# Minibinder design against a bacterial phosphotyrosine protein phosphatase I domain

A tryptophan on a proline-containing loop marks this site on the target, a bacterial phosphotyrosine protein phosphatase I domain-containing protein. All complex structures were predictions, and effects on binding were judged from those models rather than measured.

Target sequence: MKRTRVLFLCTANSARSQMAEAFLRKHGRGSFEPFSAGLKPSEINPLTIEVMRERGIDLEAEGHRSKGLVEEFLKEQVHVGYLITVCGGAEENCPIYPWAGVREFWDLEDPAALEGSRDERLALFREVRDRIESRVMDFVEEHSQNSRREPD

Starting binder, 92 residues: NKKEKIEEISKDIVELLEILIEIMEIVIEYVENGGTLSKEDLDRVIKWVGHQLSEIIESIKENELAEKYKDKIYSLLNKALKLFERLKEKRQ

Co-folded model of the target and the binder:
């Protein structure tokens, strides 16, 4: 069964896009081939790893890593069915990718941007994680109902 | 401290310029080699790159740059602006 490629895109590929990739793999019922990338890749945020473990997902064991959009997708001209940008704020601030079929923008707060105690940062990471999981489940349901394409 | 902040800003500008240059080179080469990219998708790339270049230019104007990065920043900016003009020409 052929899976639809989905690329989740943010700046660093260290939090939101990693969460989205993992949740789509978990909840996608095998219908999607999820990827994630960033414009300026770095390392997966340790808080990302921690909060995902609370949901039974070990990002490191699943082979997640921070990936460069240019190095791993643009240079290889990877075509995807869906491009989902998860860089909060204005959509024009999110990286662009030209070889995508359907484009969506999920305005999600950057949990790594909060300055505060570890407990305050963890609380925001958990909140964003849960919003992403919910949004991914909505995405799966929406695209399961719409996969038999008919006009209106 | 201030010196560390100035160096961080300068390094971020270098990294962003290098990324923009590479994106533009990839897209230009793709189109020049006969690749199919819709006018709408090309316009999206042009708009996004233009926005990023404008933000970089504003950052250069508003911030002190680390001396060791100044020559590289202006060299990269000049290259990026020339590539941006070539990218816009591909709309034709």

The binder's first helix lay along target L39, K40, V70, L74 and K75, reaching Q77 and W99. Its second helix faced target C94, P95, I96 and R103. Mutations always refer to the binder, and each variant was compared with the parent sequence, the best design up to that point.

## Y30L

The predicted effect of Y30L was negative. In the first helix, tyrosine had packed against target Q77 and W99, whereas leucine reached only W99. Binder L37 and D41 gained contact with target P98, but this apparently did not make up for the lost ring.

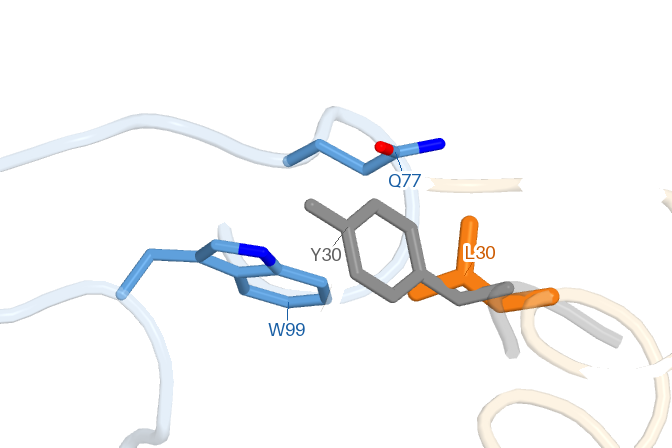
Y30L beside target Q77 and W99, with the old side chain gray, the new one orange and target residues blue. Each close-up shows one of several predicted models, with close polar atoms joined by dashes; some don't hold up in repeat predictions, and the text doesn't count them.

## I23W, I26L, Y30N and R44G

Together, I23W, I26L, Y30N and R44G were expected to reduce affinity. No reliable pose emerged. The mutations replaced side chains that had covered target V70, L74, K75, W99 and I96, so no single one could be blamed.

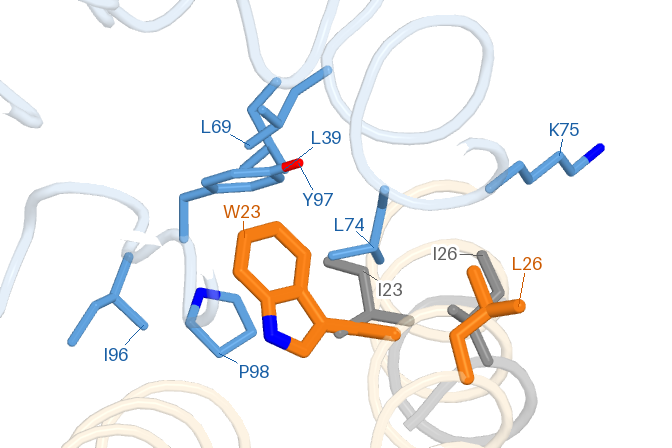
I23W and I26L with target L39, L74, K75, I96 and nearby residues.

## Y30D, D41N, H51N and Q52W

Combining Y30D, D41N, H51N and Q52W gave a predicted loss. Binder D30 kept target W99 but lost Q77, as leucine had. Binder N41 traded the salt bridge to target R103 for hydrogen bonds to R103 and the P98 backbone. Further along the second helix, W52 rested on target N93, while N51 made no lasting contact. The loss at position 30 may have outweighed the additions.

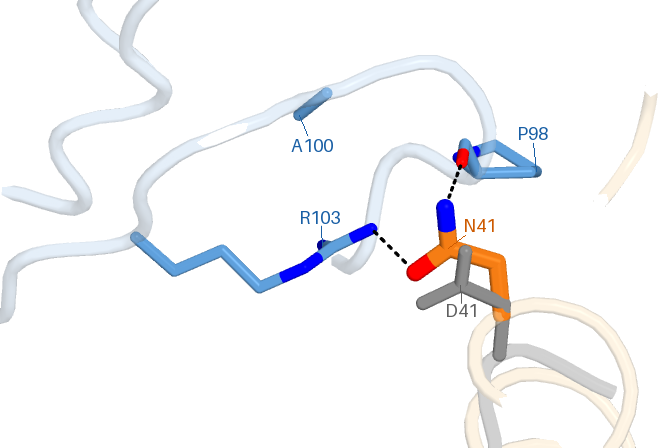
D41N with target P98, A100 and R103.

## L16I

L16I was predicted to be tolerated, with little change. The new isoleucine in the first helix touched target K40 while binder I19 let go of it, so one contact seemingly replaced another. The mutation was not kept.

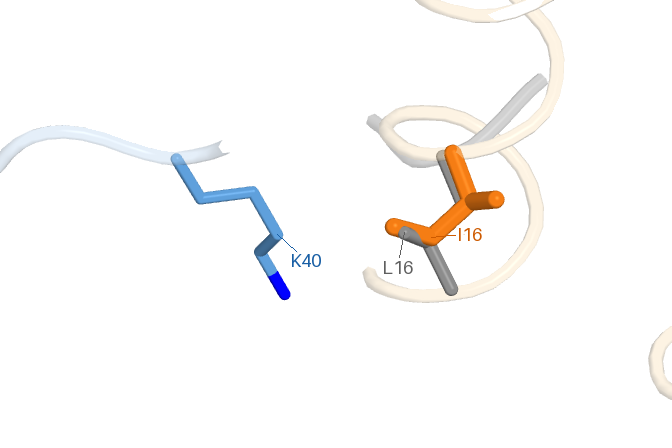
L16I next to target K40.

## D12G, E15T, E22I and R44L

A large predicted loss followed D12G, E15T, E22I and R44L. The binder could not be placed with confidence. Binder E15 and E22 had formed salt bridges with target K40 and K75, and R44 had lain on I96. Glycine may also have destabilized the first helix.

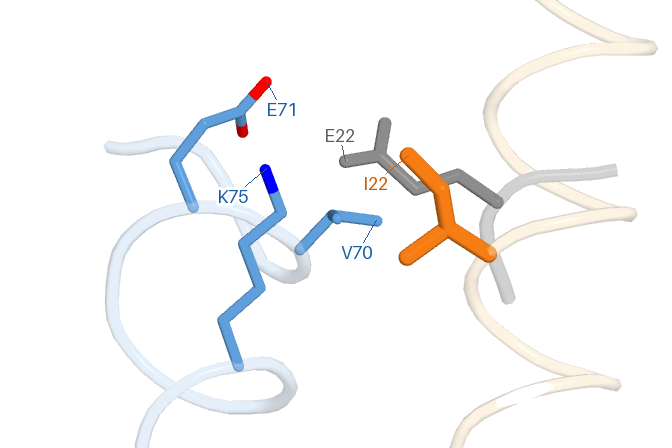
E22I with target V70, E71 and K75.

## E22D, L37Y, D41V and R44K

The set E22D, L37Y, D41V and R44K was predicted to be damaging. It shortened the acid that paired with target K75, enlarged a loop residue near P98, removed the acid facing R103 and altered the side chain on I96. Without a dependable pose, the cause remained open.

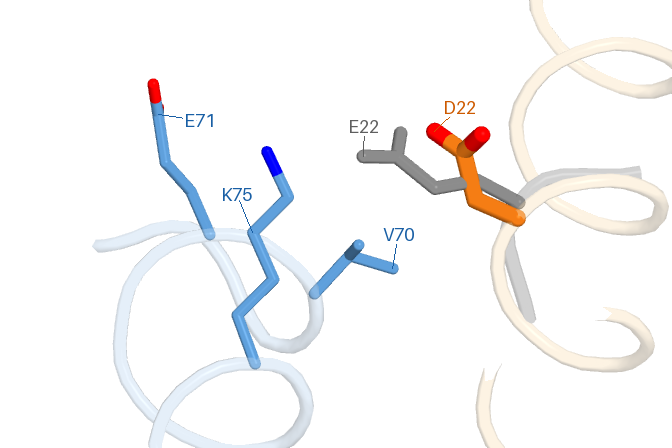
E22D with target V70, E71 and K75.

## L16I, I26F, L37H and D41G

L16I, I26F, L37H and D41G were expected to reduce affinity sharply. The model settled on no clear arrangement. Since L16I alone had been neutral, suspicion fell on the others: a bulky ring where isoleucine had fitted against target L74 and K75, a more polar residue near P98, and a glycine in the second helix.

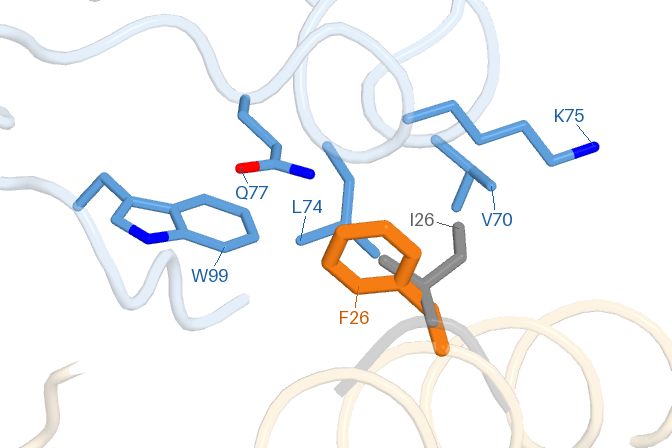
I26F with target V70, L74, K75, Q77 and W99.

## E15Q, E22Q, E40D and D41T

E15Q, E22Q, E40D and D41T produced a predicted gain. Binder Q15 packed on target K40 in place of a salt bridge, and binder D12 now paired with that lysine. Binder Q22 kept target V70, giving up both the bridge to K75 and the unfavorable proximity to E71. Binder T41 exchanged the bridge to target R103 for packing on P98, while D40 stayed off the interface.

Less repulsion and added nonpolar contact may have helped, though no mutation was isolated. All four were carried into the new parent sequence.

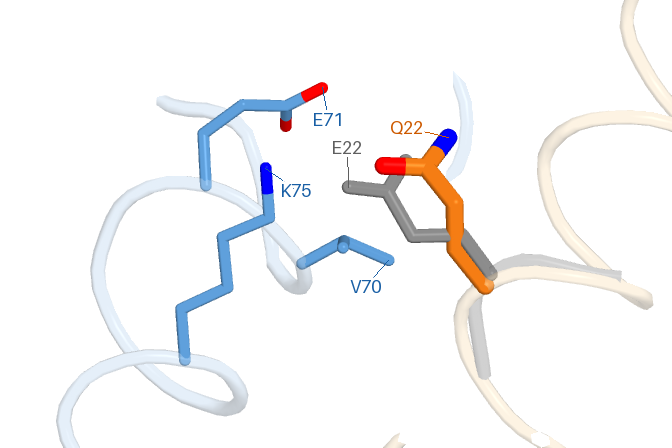
E22Q with target V70, E71 and K75.

## D12Q, Q15F, I19M and Y30G

The predicted effect of D12Q, Q15F, I19M and Y30G was strongly negative. No trustworthy pose remained. The first three had changed the binder residues around target L39 and K40, including the D12 salt bridge, while glycine removed the ring from Q77 and W99.

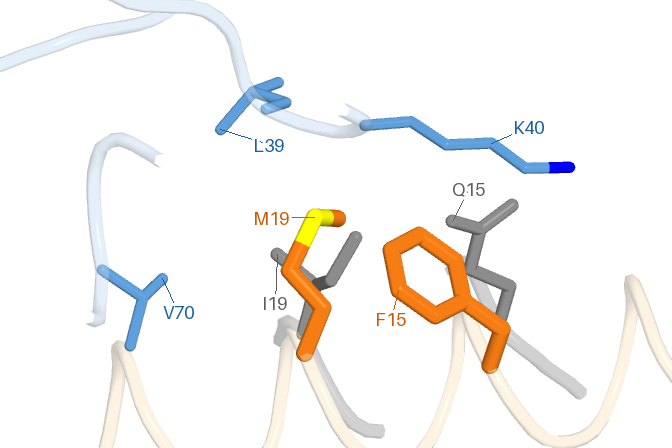
I19M and Q15F with target L39, K40 and V70.

## I19M

On its own, I19M was predicted to be highly damaging. Methionine retained target L39 but lost K40. Binder Q15 also left K40, and W48 lost its packing on target L39 and C94, although binder V45 gained P98. The compact, branched isoleucine probably supported neighboring contacts in a way that flexible methionine could not.

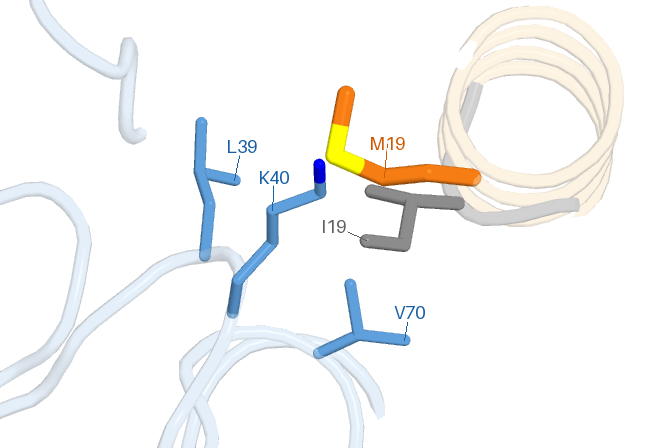
I19M with target L39, K40 and V70.

## D12S, Q22K, L37R and W48L

D12S, Q22K, L37R and W48L brought a large predicted loss. The pose became uncertain. Binder W48 had spanned target L39, C94, P95 and I96 and hydrogen-bonded to the C94 backbone, which leucine's side chain cannot do. The variant also removed the salt bridge to target K40 and added positive charge near a lysine-bearing surface.

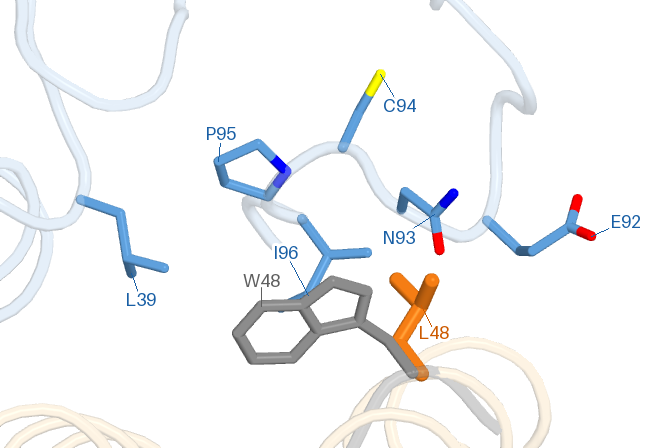
W48L, laid onto the parent sequence's pose, with target L39, C94, P95, I96 and nearby residues.

## Q22E, T41E, W48F and H51K

With Q22E, T41E, W48F and H51K, affinity was expected to fall. The acids restored salt bridges to target K75 and R103, along with the repulsion from E71. Binder F48 kept target C94, P95 and I96 but lost L39 and the backbone hydrogen bond. Binder K51 lay against target E92, replacing histidine's hydrogen bond to N93. The regained bridges apparently could not offset these changes.

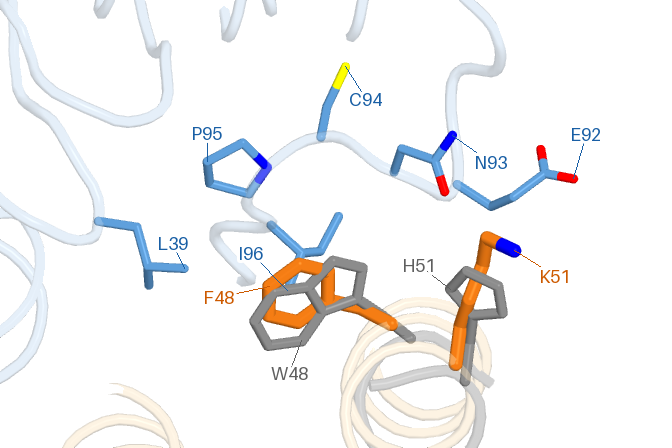
W48F and H51K with target L39, E92, N93, C94, P95 and I96.

## Q22M, Y30F, L37N and W48Y

For Q22M, Y30F, L37N and W48Y, the predicted effect was severely negative. No convincing complex formed in the model. Keeping aromatic rings at binder positions 30 and 48 was not enough when the residues beside target V70 and P98 also changed, and the individual effects could not be separated.

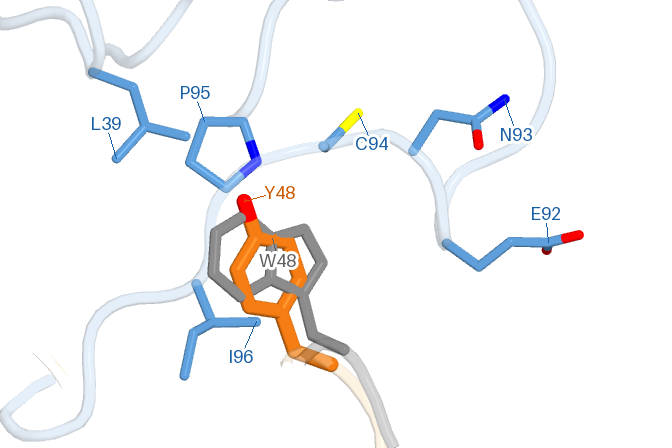
W48Y with target L39, C94, P95, I96 and nearby residues.

## I23Y

I23Y was expected to enhance affinity. In the first helix, tyrosine preserved isoleucine's packing on target V70 and L74 and added a hydrogen bond to the I96 backbone, while binder Q22 lost V70. The ring likely suited the nonpolar patch while carrying its hydroxyl to a polar partner on the loop. This variant became the parent sequence.

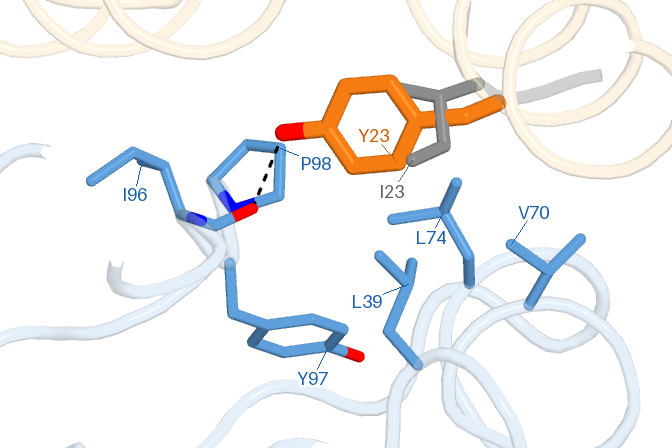
I23Y with target L39, V70, L74, I96, Y97 and P98.

## D40G

D40G left predicted affinity about the same. Neither residue at this position in the second helix held a steady contact with the target, which probably explained the indifference. The parent sequence kept aspartate.

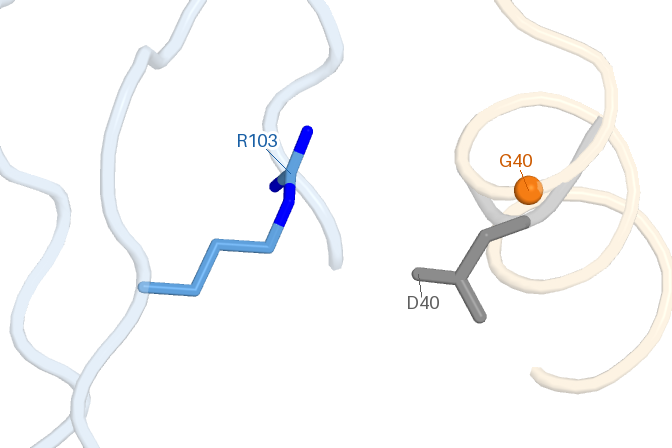
D40G shown with target R103.

## V45Y

V45Y resulted in a predicted loss. Valine in the second helix had packed on target I96. Tyrosine added P98, and binder Q22 gained V70 and a hydrogen bond to K75. These contacts did not explain the outcome, though the larger ring may have crowded the loop.

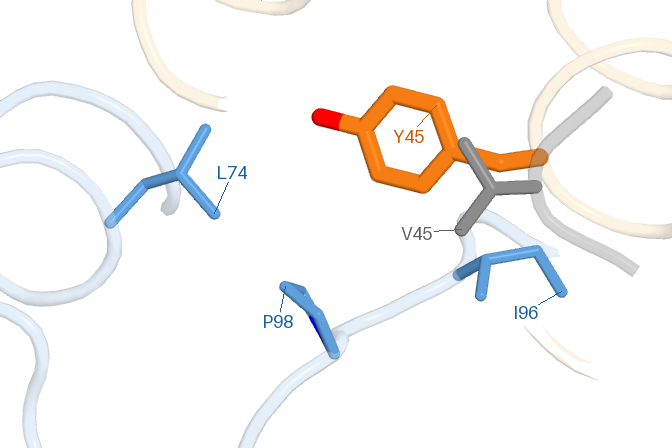
V45Y with target L74, I96 and P98.

## I19Y

The model predicted I19Y to be damaging. Tyrosine kept target L39 and K40 and reached P41, but binder Y23 lost target V70 as Q22 picked it up. Like methionine, this longer side chain seemed to disturb its neighbors' packing.

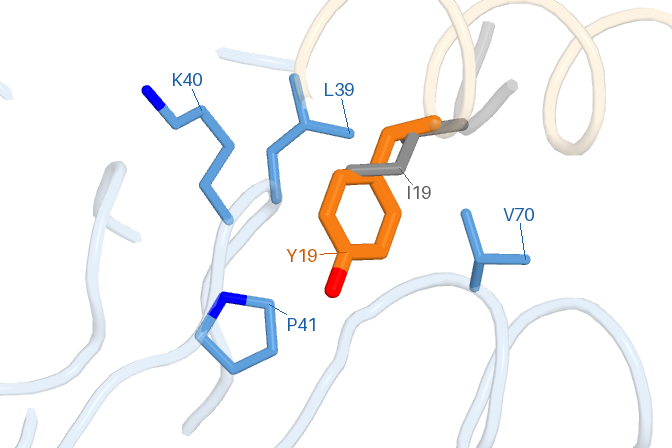
I19Y with target L39, K40, P41 and V70.

## Y23M, I26V, V27L and Y30W

Y23M, I26V, V27L and Y30W had a negative predicted effect. Binder M23 still covered target V70 and L74 but lacked the hydrogen bond to I96. Binder V26 and W30 kept their predecessors' partners, L27 gained target P98 and W99, and Q22 gained V70 and K75. Binder H51 lost its bond to target N93. The missing hydrogen bonds plausibly mattered more than the extra packing.

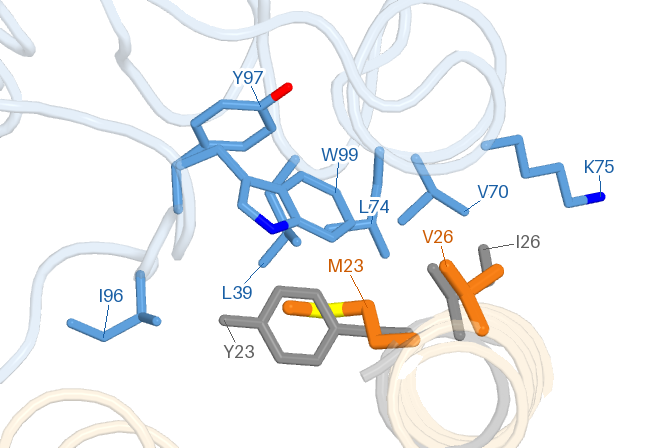
Y23M and I26V with target V70, L74, K75, I96 and nearby residues.

## The resulting design

The best design carried E15Q, E22Q, I23Y, E40D and D41T. Its interface was confidently modelled, and its predicted binding was far better than that of the starting binder.

Final sequence: NKKEKIEEISKDIVQLLEILIQYMEIVIEYVENGGTLSKDTLDRVIKWVGHQLSEIIESIKENELAEKYKDKIYSLLNKALKLFERLKEKRQ

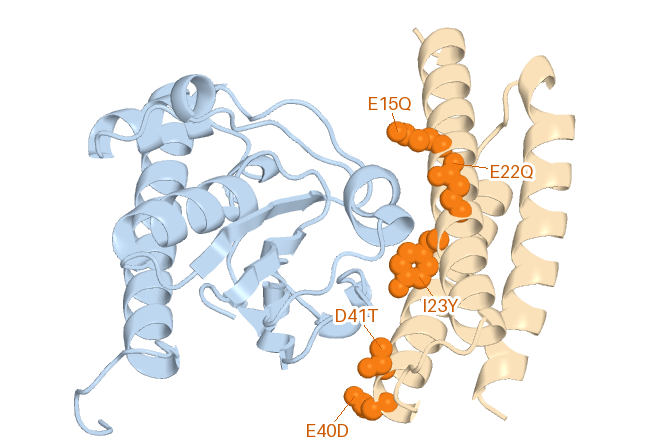
The final complex, with the target pale blue, the binder pale orange and side chains that differ from the start as orange spheres.

## What the predictions favor

The predictions favored nonpolar packing combined with well-placed hydrogen bonds. On the binder's first helix, this meant compact I19 against target L39 and K40, Y23 covering V70 and L74 while bonding to the I96 backbone, I26 on L74 and K75, and Y30 spanning Q77 and W99. Single mutations supported the choices at 19, 23 and 30.

On the second helix, they favored the broad ring of W48 over target L39 and C94 to I96, and a small V45 on I96. Binder R44 also packed on I96 and paired with target E91, while H51 bonded to N93. Binder L37 and T41 covered target P98, with T41 also bonding to R103. Neutral residues at 15, 22 and 41 belonged to the best design, although their evidence, like that for 26, 37, 44, 48 and 51, came only from combined mutations.

The predictions argued against methionine or tyrosine at binder position 19, tyrosine at 45, and leucine at 30. Every variant that replaced W48 also lost predicted affinity. Extra contacts or salt bridges alone did not signal a predicted gain.